Q: The target is a SpoVG family protein from Eubacteriales: MATTVAARIDRLNNDDSKTKAYATLTINDAFAIHGVRLIQGKNGLFASMPSRTVTNEQGETEYVPFANPITKEASDAVRTCLVNAYNEAVEAQSEFNDMLNSDIEEVPDEEEPLTQSM

The starting binder is a nanobody, numbered sequentially along its chain: QVQLQESGGGLVQAGGSLRLSCAASGSISGIRYRGWYRQAPGKQRELLASITRSGVPFYADSVKDRFTISRDNAKNTVYLQINSLKPEDTAVYYCNSHRKIGRRRRREYWGQGTQVTVSS

Predicted structure:
Amino acid sequence: MATTVAARIDRLNNDDSKTKAYATLTINDAFAIHGVRLIQGKNGLFASMPSRTVTNEQGETEYVPFANPITKEASDAVRTCLVNAYNEAVEAQSEFNDMLNSDIEEVPDEEEPLTQSM
Amino acid sequence: QVQLQESGGGLVQAGGSLRLSCAASGSISGIRYRGWYRQAPGKQRELLASITRSGVPFYADSVKDRFTISRDNAKNTVYLQINSLKPEDTAVYYCNSHRKIGRRRRREYWGQGTQVTVSS
């Protein structure tokens, strides 16, 4: 049975940080993983799973995810859907900014008289 | 043809909250953006917030942190939660939808508006 994944961008970061977005993953239309981050790494964007830190016996901090993909296929699917969702969100933000600046020509619905559509 | 119907407006005291709703019907498959505007007497219409089909919200700086847009796709309804209301938020609030028809061209659809009045 193939694993399906979907991503929803909850918030874009508009600063200079490496965290570009916060997201929620849905696995098999049945489970949600909240608090996923899309991080700009040196080799491109990657998904950072929600995690906790623990201190090992050597006093070193270890990163322990609450959930993570365990196959290459799942890892690739998660990254792909997150990157795609991120790119769509960035385009939508650009369009919102265009609407704020009145850079979009708004055309009333041609099947409704203009006097009804404001 | 797209029909939009706003509801949830009314009179509220400063500091209060309201949840506005916008139900959509008709030929809504292809609508990419749903958003909220407001217009106070004597002022130009102001874009407040929008939400994508996939649920990504955007806010004008003037209302960031006080307003929250959300959607329920099963009901074809978009919500605007407006908190910490101030008298200057008094306006008619309009729901809006766009269908992209070109690079910088959109077909627009508007509701009739719902009045929000905030008393001091």

Where do they meet?

A: The binder's CDR2 and framework L47 cover a hydrophobic patch formed by target strand residue I9 and helix residues including A89, A92, F96 and M99. Its arginine-rich CDR3 pairs backbone to backbone with the target's acidic E105–V107 strand. All structures and binding outcomes here are computational estimates, and none has been measured.

Q: I101W changes a CDR3 isoleucine that rests on target V107. Where does it land relative to the start?

A: On par, in the prediction. Tryptophan keeps that contact, and binder R105 also reaches target V107, but the extra bulk seems to add little. The start remains the working design.

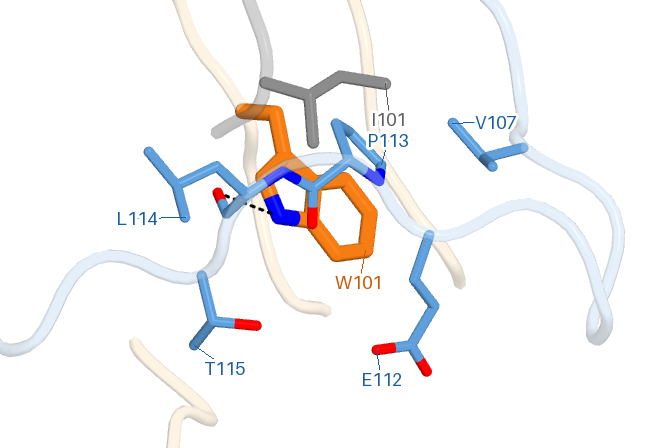
I101W, with the old side chain gray, the new one orange, and target V107 and E112–T115 blue. These views use one predicted model apiece and draw its polar contacts as dashes; the text goes by what most predictions agree on, which may be fewer bonds.

Q: In CDR2, G55 grazes target I9, while Y109 in CDR3 lies against target D109. Is G55N+Y109E the better binder?

A: No, it is predicted to be comparable. Neither new residue holds a steady contact, and binder Y33 leaves target M99, which suggests those contacts are dispensable.

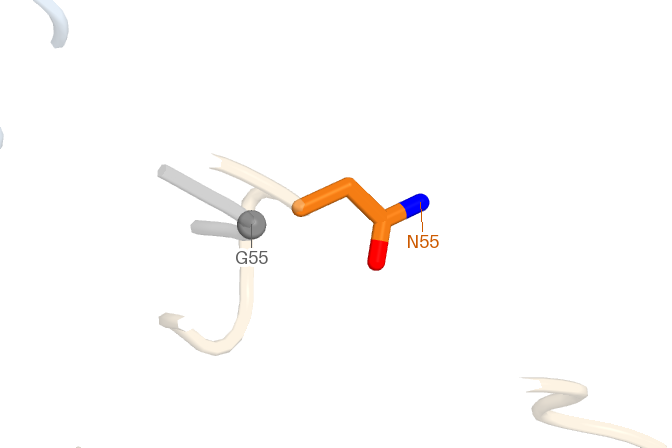
G55N, with no target residue near enough to draw.

Q: Y33N replaces the CDR1 tyrosine that sits on target M99. Is binding tightened or loosened?

A: Seemingly neither, as modelled. Asparagine only brushes target A92 and E95, while binder R32 gains a salt bridge to target E91, perhaps making up for the lost ring.

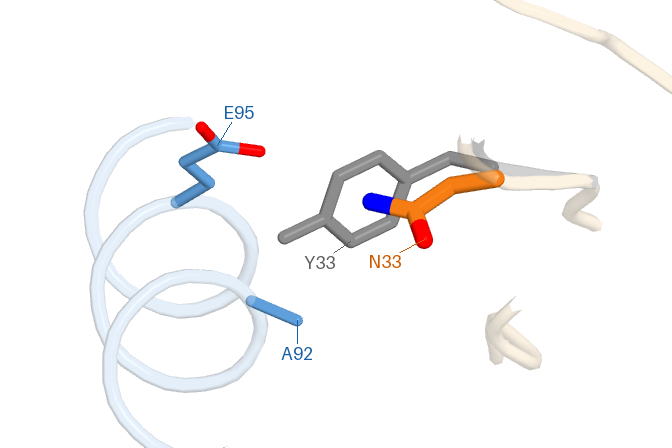
Y33N near target A92 and E95, with the old binder laid onto the new pose.

Q: Y33E+R104H changes that tyrosine and CDR3's R104, whose backbone hydrogen-bonds to target E105. Any benefit?

A: No predicted benefit, and no harm. Binder E33 sits near the like-charged target E95, and binder H104 has no stable contact. Both look unfavorable, so the contacts don't explain the tolerance.

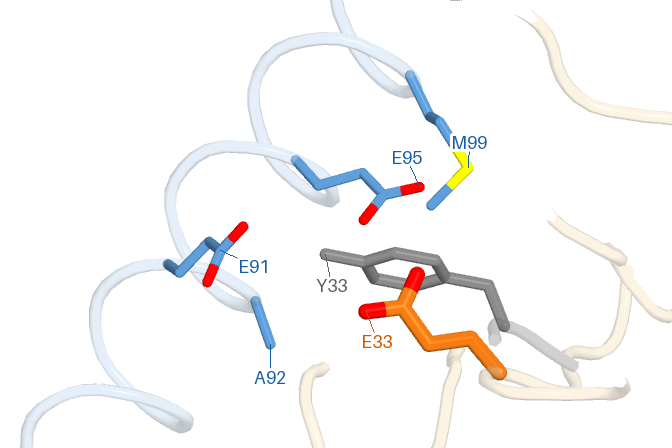
Y33E among target E91, A92, E95 and M99.

Q: In CDR2, T52 skims target A92, and F58 nestles against target A92, Q93 and F96. Would skipping T52L+F58Y mean missing a better binder?

A: No, predicted binding declines sharply, and the variant cannot be placed reliably. An added hydroxyl or the larger leucine may crowd the target helix, but their effects can't be separated.

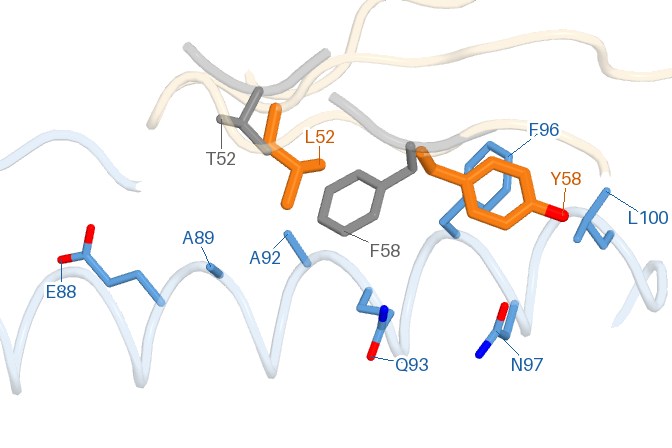
T52L+F58Y laid onto the earlier pose, near target E88, A92, Q93 and F96.

Q: Y59F removes the hydroxyl from a CDR2 tyrosine at the edge of target F96. Where does it land?

A: Level with the working design, by the computation. Phenylalanine makes the same glancing contact, so the hydroxyl probably contributes little.

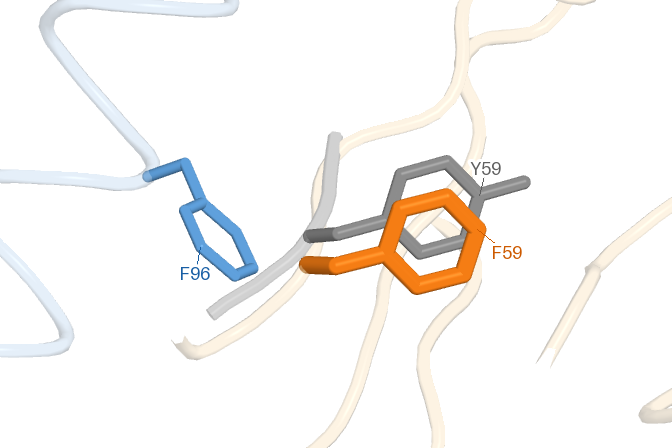
Y59F beside target F96.

Q: G55V puts valine at the CDR2 glycine bordering target I9. Is it predicted to bind better?

A: No, predicted worse, with no dependable pose. Asparagine is tolerated here in G55N+Y109E, so the loop may need a backbone shape that glycine and asparagine adopt more easily than beta-branched valine.

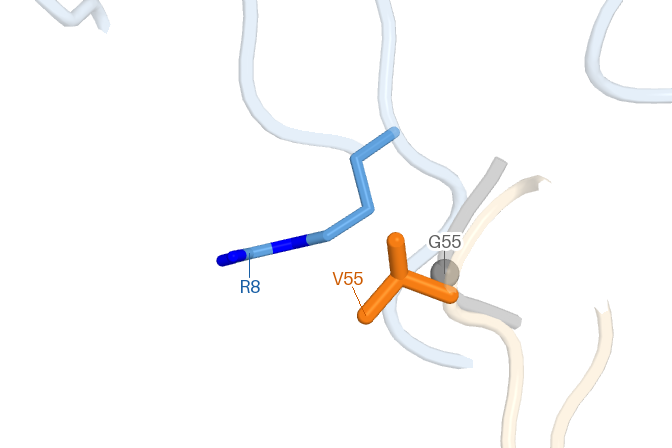
G55V beside target R8.

Q: CDR3's R107 lies along target P108, D109 and E110, forming a salt bridge with the last. Does R107M tighten or loosen binding?

A: Neither, the prediction suggests. Methionine retains only target D109. Binder R32 gains a salt bridge to target E91, and binder Y33 trades target M99 for a hydrogen bond to the target's A92 backbone. Gains and losses may cancel.

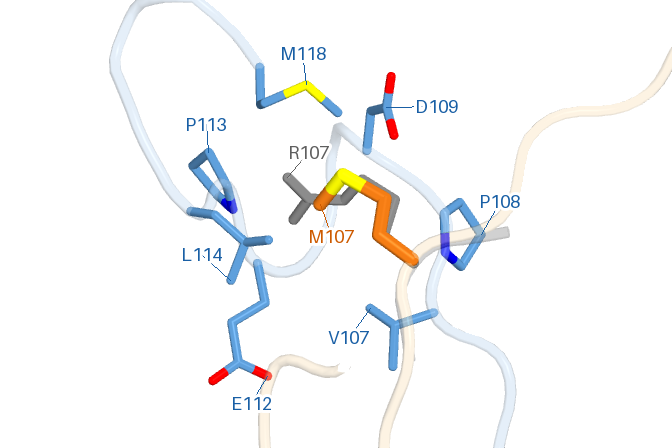
R107M with nearby target residues including V107, P108 and D109.

Q: F58W enlarges the CDR2 ring that meets target A92, Q93 and F96. Any benefit?

A: None. It is a large predicted liability, leaving no trustworthy pose. This change stands alone, so position 58 itself is sensitive, probably because the space against the helix fits phenylalanine with little to spare.

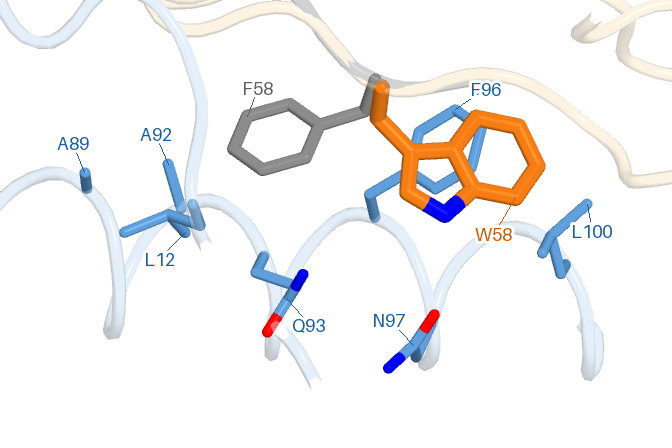
F58W laid onto the earlier pose, near target A89, A92, Q93 and F96.

Q: In CDR2, S50 touches target F96, and P57 just reaches target D10. Would passing over S50G+P57H cost us a better binder?

A: No, computed binding is far worse, and the placement is uncertain. Adding glycine and removing proline could both make CDR2 floppier, though either change might be responsible.

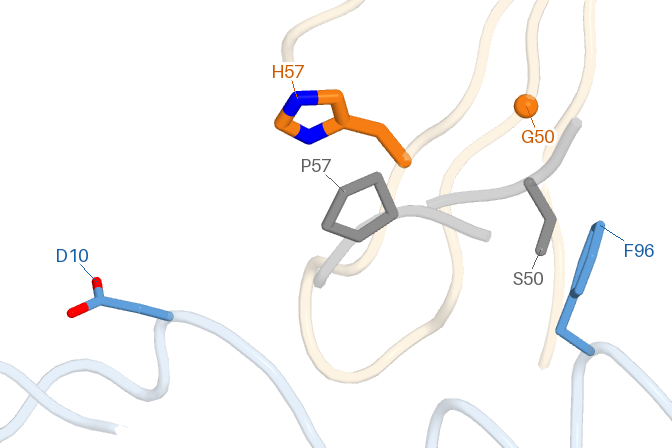
S50G+P57H near target D10 and F96.

Q: Y33I swaps the CDR1 tyrosine on target M99 for isoleucine. Where does that land?

A: About even with the working design, as predicted. Isoleucine leans on target E95 instead. With asparagine and glutamate also tolerated, this position appears undemanding.

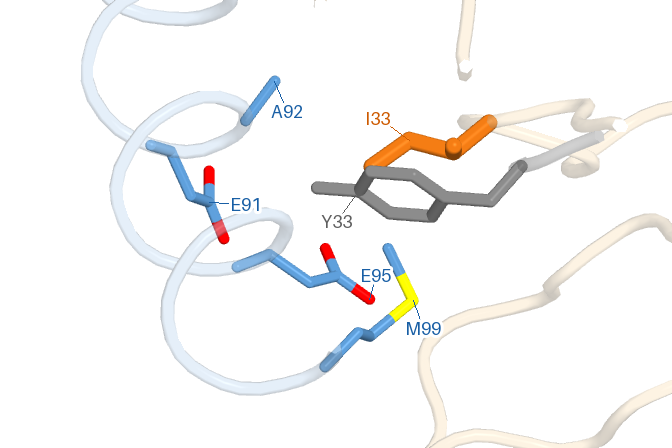
Y33I among target E91, A92, E95 and M99.

Q: S50P changes only the CDR2 serine against target F96. Is this the better binder?

A: No, it is predicted to be much worse, with no reliable pose. Proline removes a backbone hydrogen-bond donor. Both it and glycine tend to destabilize strands, so both variants at position 50 may disturb the structure facing target F96.

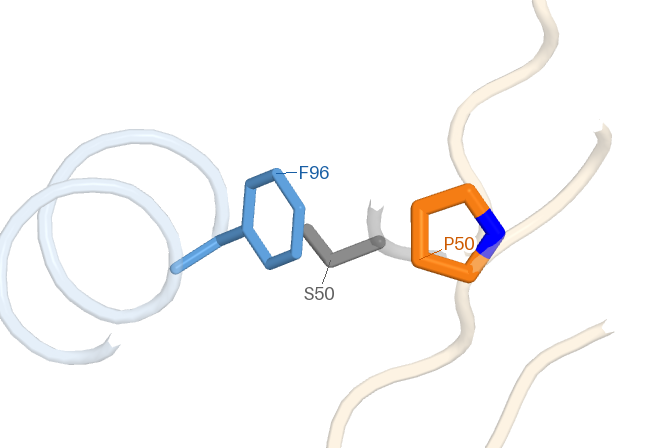
S50P beside target F96.

Q: R105Q neutralizes a CDR3 arginine that lies against target E105 in a salt bridge. Tighter or looser?

A: Apparently neither, in the model. Glutamine settles against target V107 instead. Exposed salt bridges often contribute little because water competes for the charges, which may apply here.

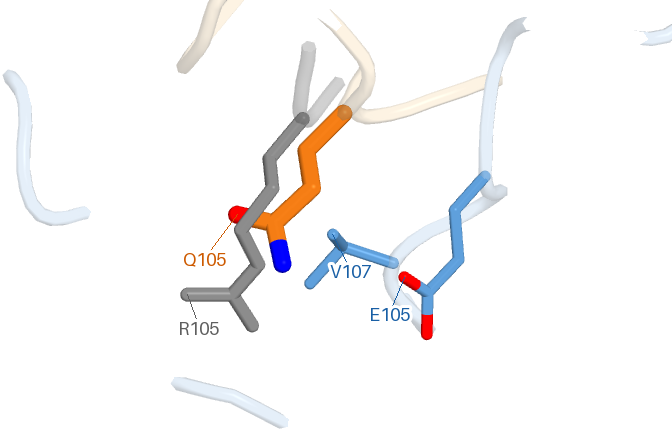
R105Q near target E105 and V107.

Q: CDR2's S54 makes marginal contact with target R8. Is anything gained from S54I?

A: No, it is a predicted liability, and no clear pose emerges. A bulky hydrophobic side chain may suit this loop poorly, but there are no contacts to confirm that.

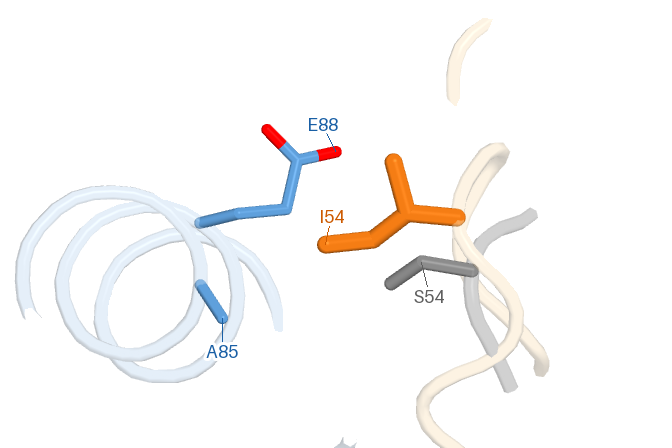
S54I near target A85 and E88.

Q: CDR1's R32 brushes target E91 and E95. CDR3's E108 presses against the like-charged target E106 and pairs with the backbone of target V107. Would omitting R32Y+E108N mean missing a better binder?

A: No, it is expected to bind about the same. Asparagine keeps both contacts without the repulsion, while tyrosine finds no steady partner. One change could be masking the other.

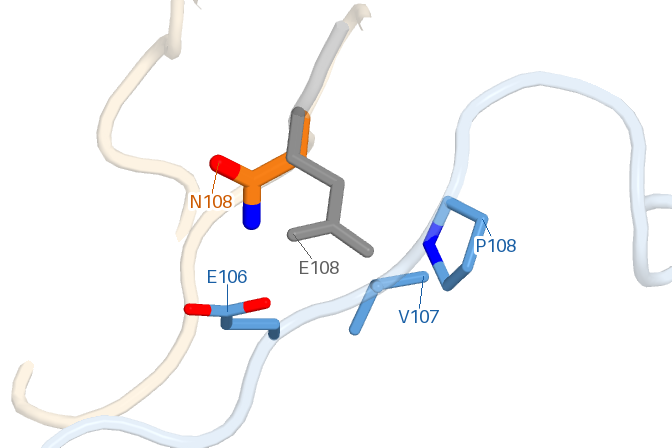
E108N beside target E106, V107 and P108.

Q: E108A trims that same glutamate next to target E106 and V107. Where does it land relative to the working design?

A: Above it in the prediction, so it becomes the working design. Alanine keeps both contacts and adds a backbone hydrogen bond to target D109. Binder H98 now hydrogen-bonds to target E106, and binder R107 to the backbone of target P108. Relief of repulsion probably helps. Asparagine also removes the charge, so either alanine's small size matters too or R32Y offsets the benefit in that pair.

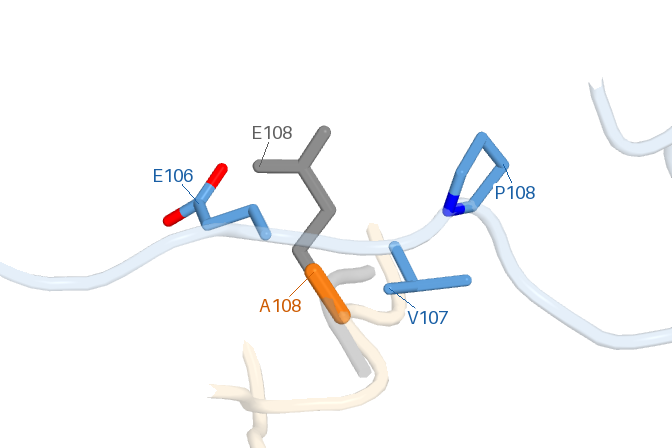
E108A beside target E106, V107 and P108.

Q: With E108A in place, CDR2's V56 rests on target A89. Is V56T predicted to be the better binder?

A: Yes, predicted better, and it is carried forward. Threonine touches target I9 and A89 and hydrogen-bonds to the I9 backbone. Its valine-like shape likely preserves the fit while its hydroxyl adds an anchor. Binder R32 also gains a salt bridge to target E91, and binder T52 meets target E88 with a hydrogen bond, although binder A108 loses its bond to target D109.

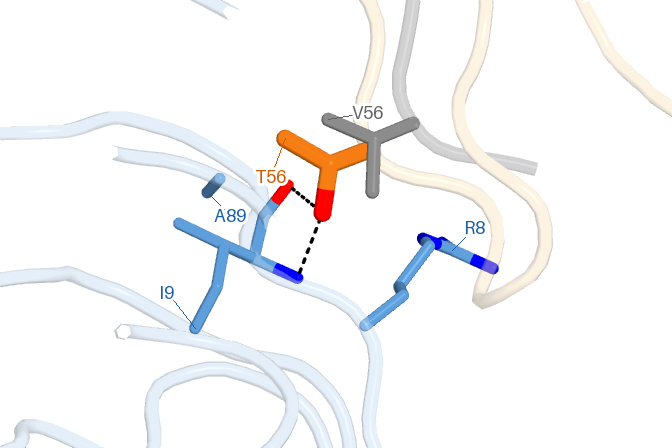
V56T near target R8, I9 and A89.

Q: T52I+R107Y changes that CDR2 threonine on target E88, plus the CDR3 arginine now bonded to target P108 and touching target D109 and E110. Is binding tightened or loosened?

A: Tightened, by the look of the prediction, and both changes join the working design. Isoleucine covers target E88 and A92, while tyrosine lies along target V107, P108 and D109. Binder R32 and K100 gain salt bridges to target E95, and binder Y109 hydrogen-bonds to target D109. Binder S54 loses a hydrogen bond to target E88, and binder F58 leaves target A89. Better nonpolar packing may explain the gain, but neither change can be credited alone.

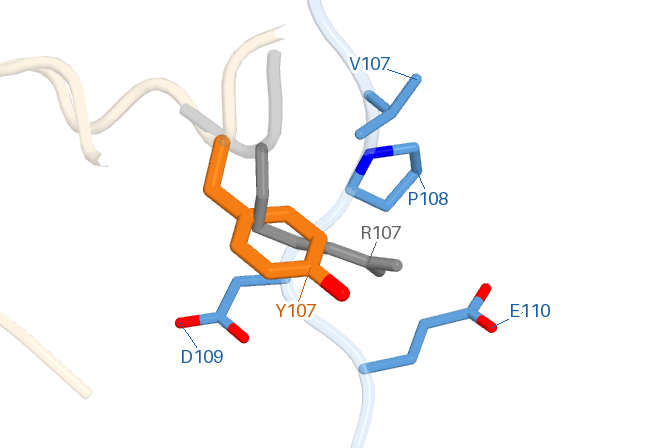
R107Y along target V107, P108, D109 and E110.

Q: Which design comes out best overall?

A: The one carrying T52I+V56T+R107Y+E108A: QVQLQESGGGLVQAGGSLRLSCAASGSISGIRYRGWYRQAPGKQRELLASIIRSGTPFYADSVKDRFTISRDNAKNTVYLQINSLKPEDTAVYYCNSHRKIGRRRRYAYWGQGTQVTVSS

It is predicted to bind far better than the start, with moderate confidence in its modelled interface.

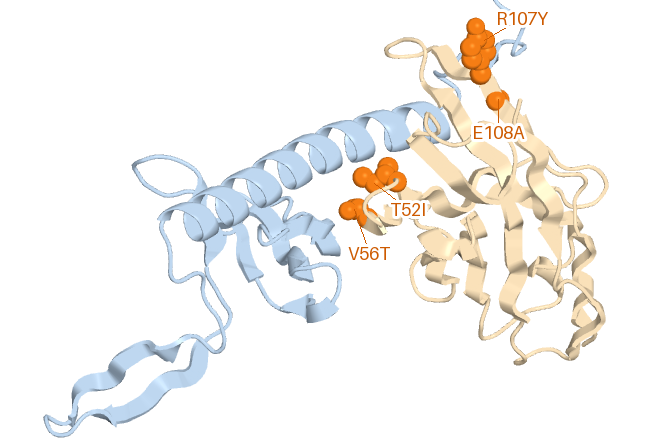
The final complex, with the target pale blue, the binder pale orange, and the side chains of T52I+V56T+R107Y+E108A as orange spheres.

Q: What does this target want from a binder?

A: The predictions favor a close fit around target F96, supplied by binder L47, S50 and F58, with threonine at binder position 56 reaching the backbone of target I9. They favor a CDR3 that pairs with the target's E105–V107 strand through the backbones of binder R104 and R106, and small, neutral alanine at binder position 108 facing target E106. Binder I52 and Y107 are favored as a pair, while binder R32, K100 and R103 complement the acidic target helix.

What to avoid lies in and around the binder's CDR2: tryptophan at 58, proline at 50, isoleucine at 54, valine at 55, and the pairs T52L+F58Y and S50G+P57H. Binder positions 33, 59, 101 and 105 accept the replacements tried, with little predicted gain or loss.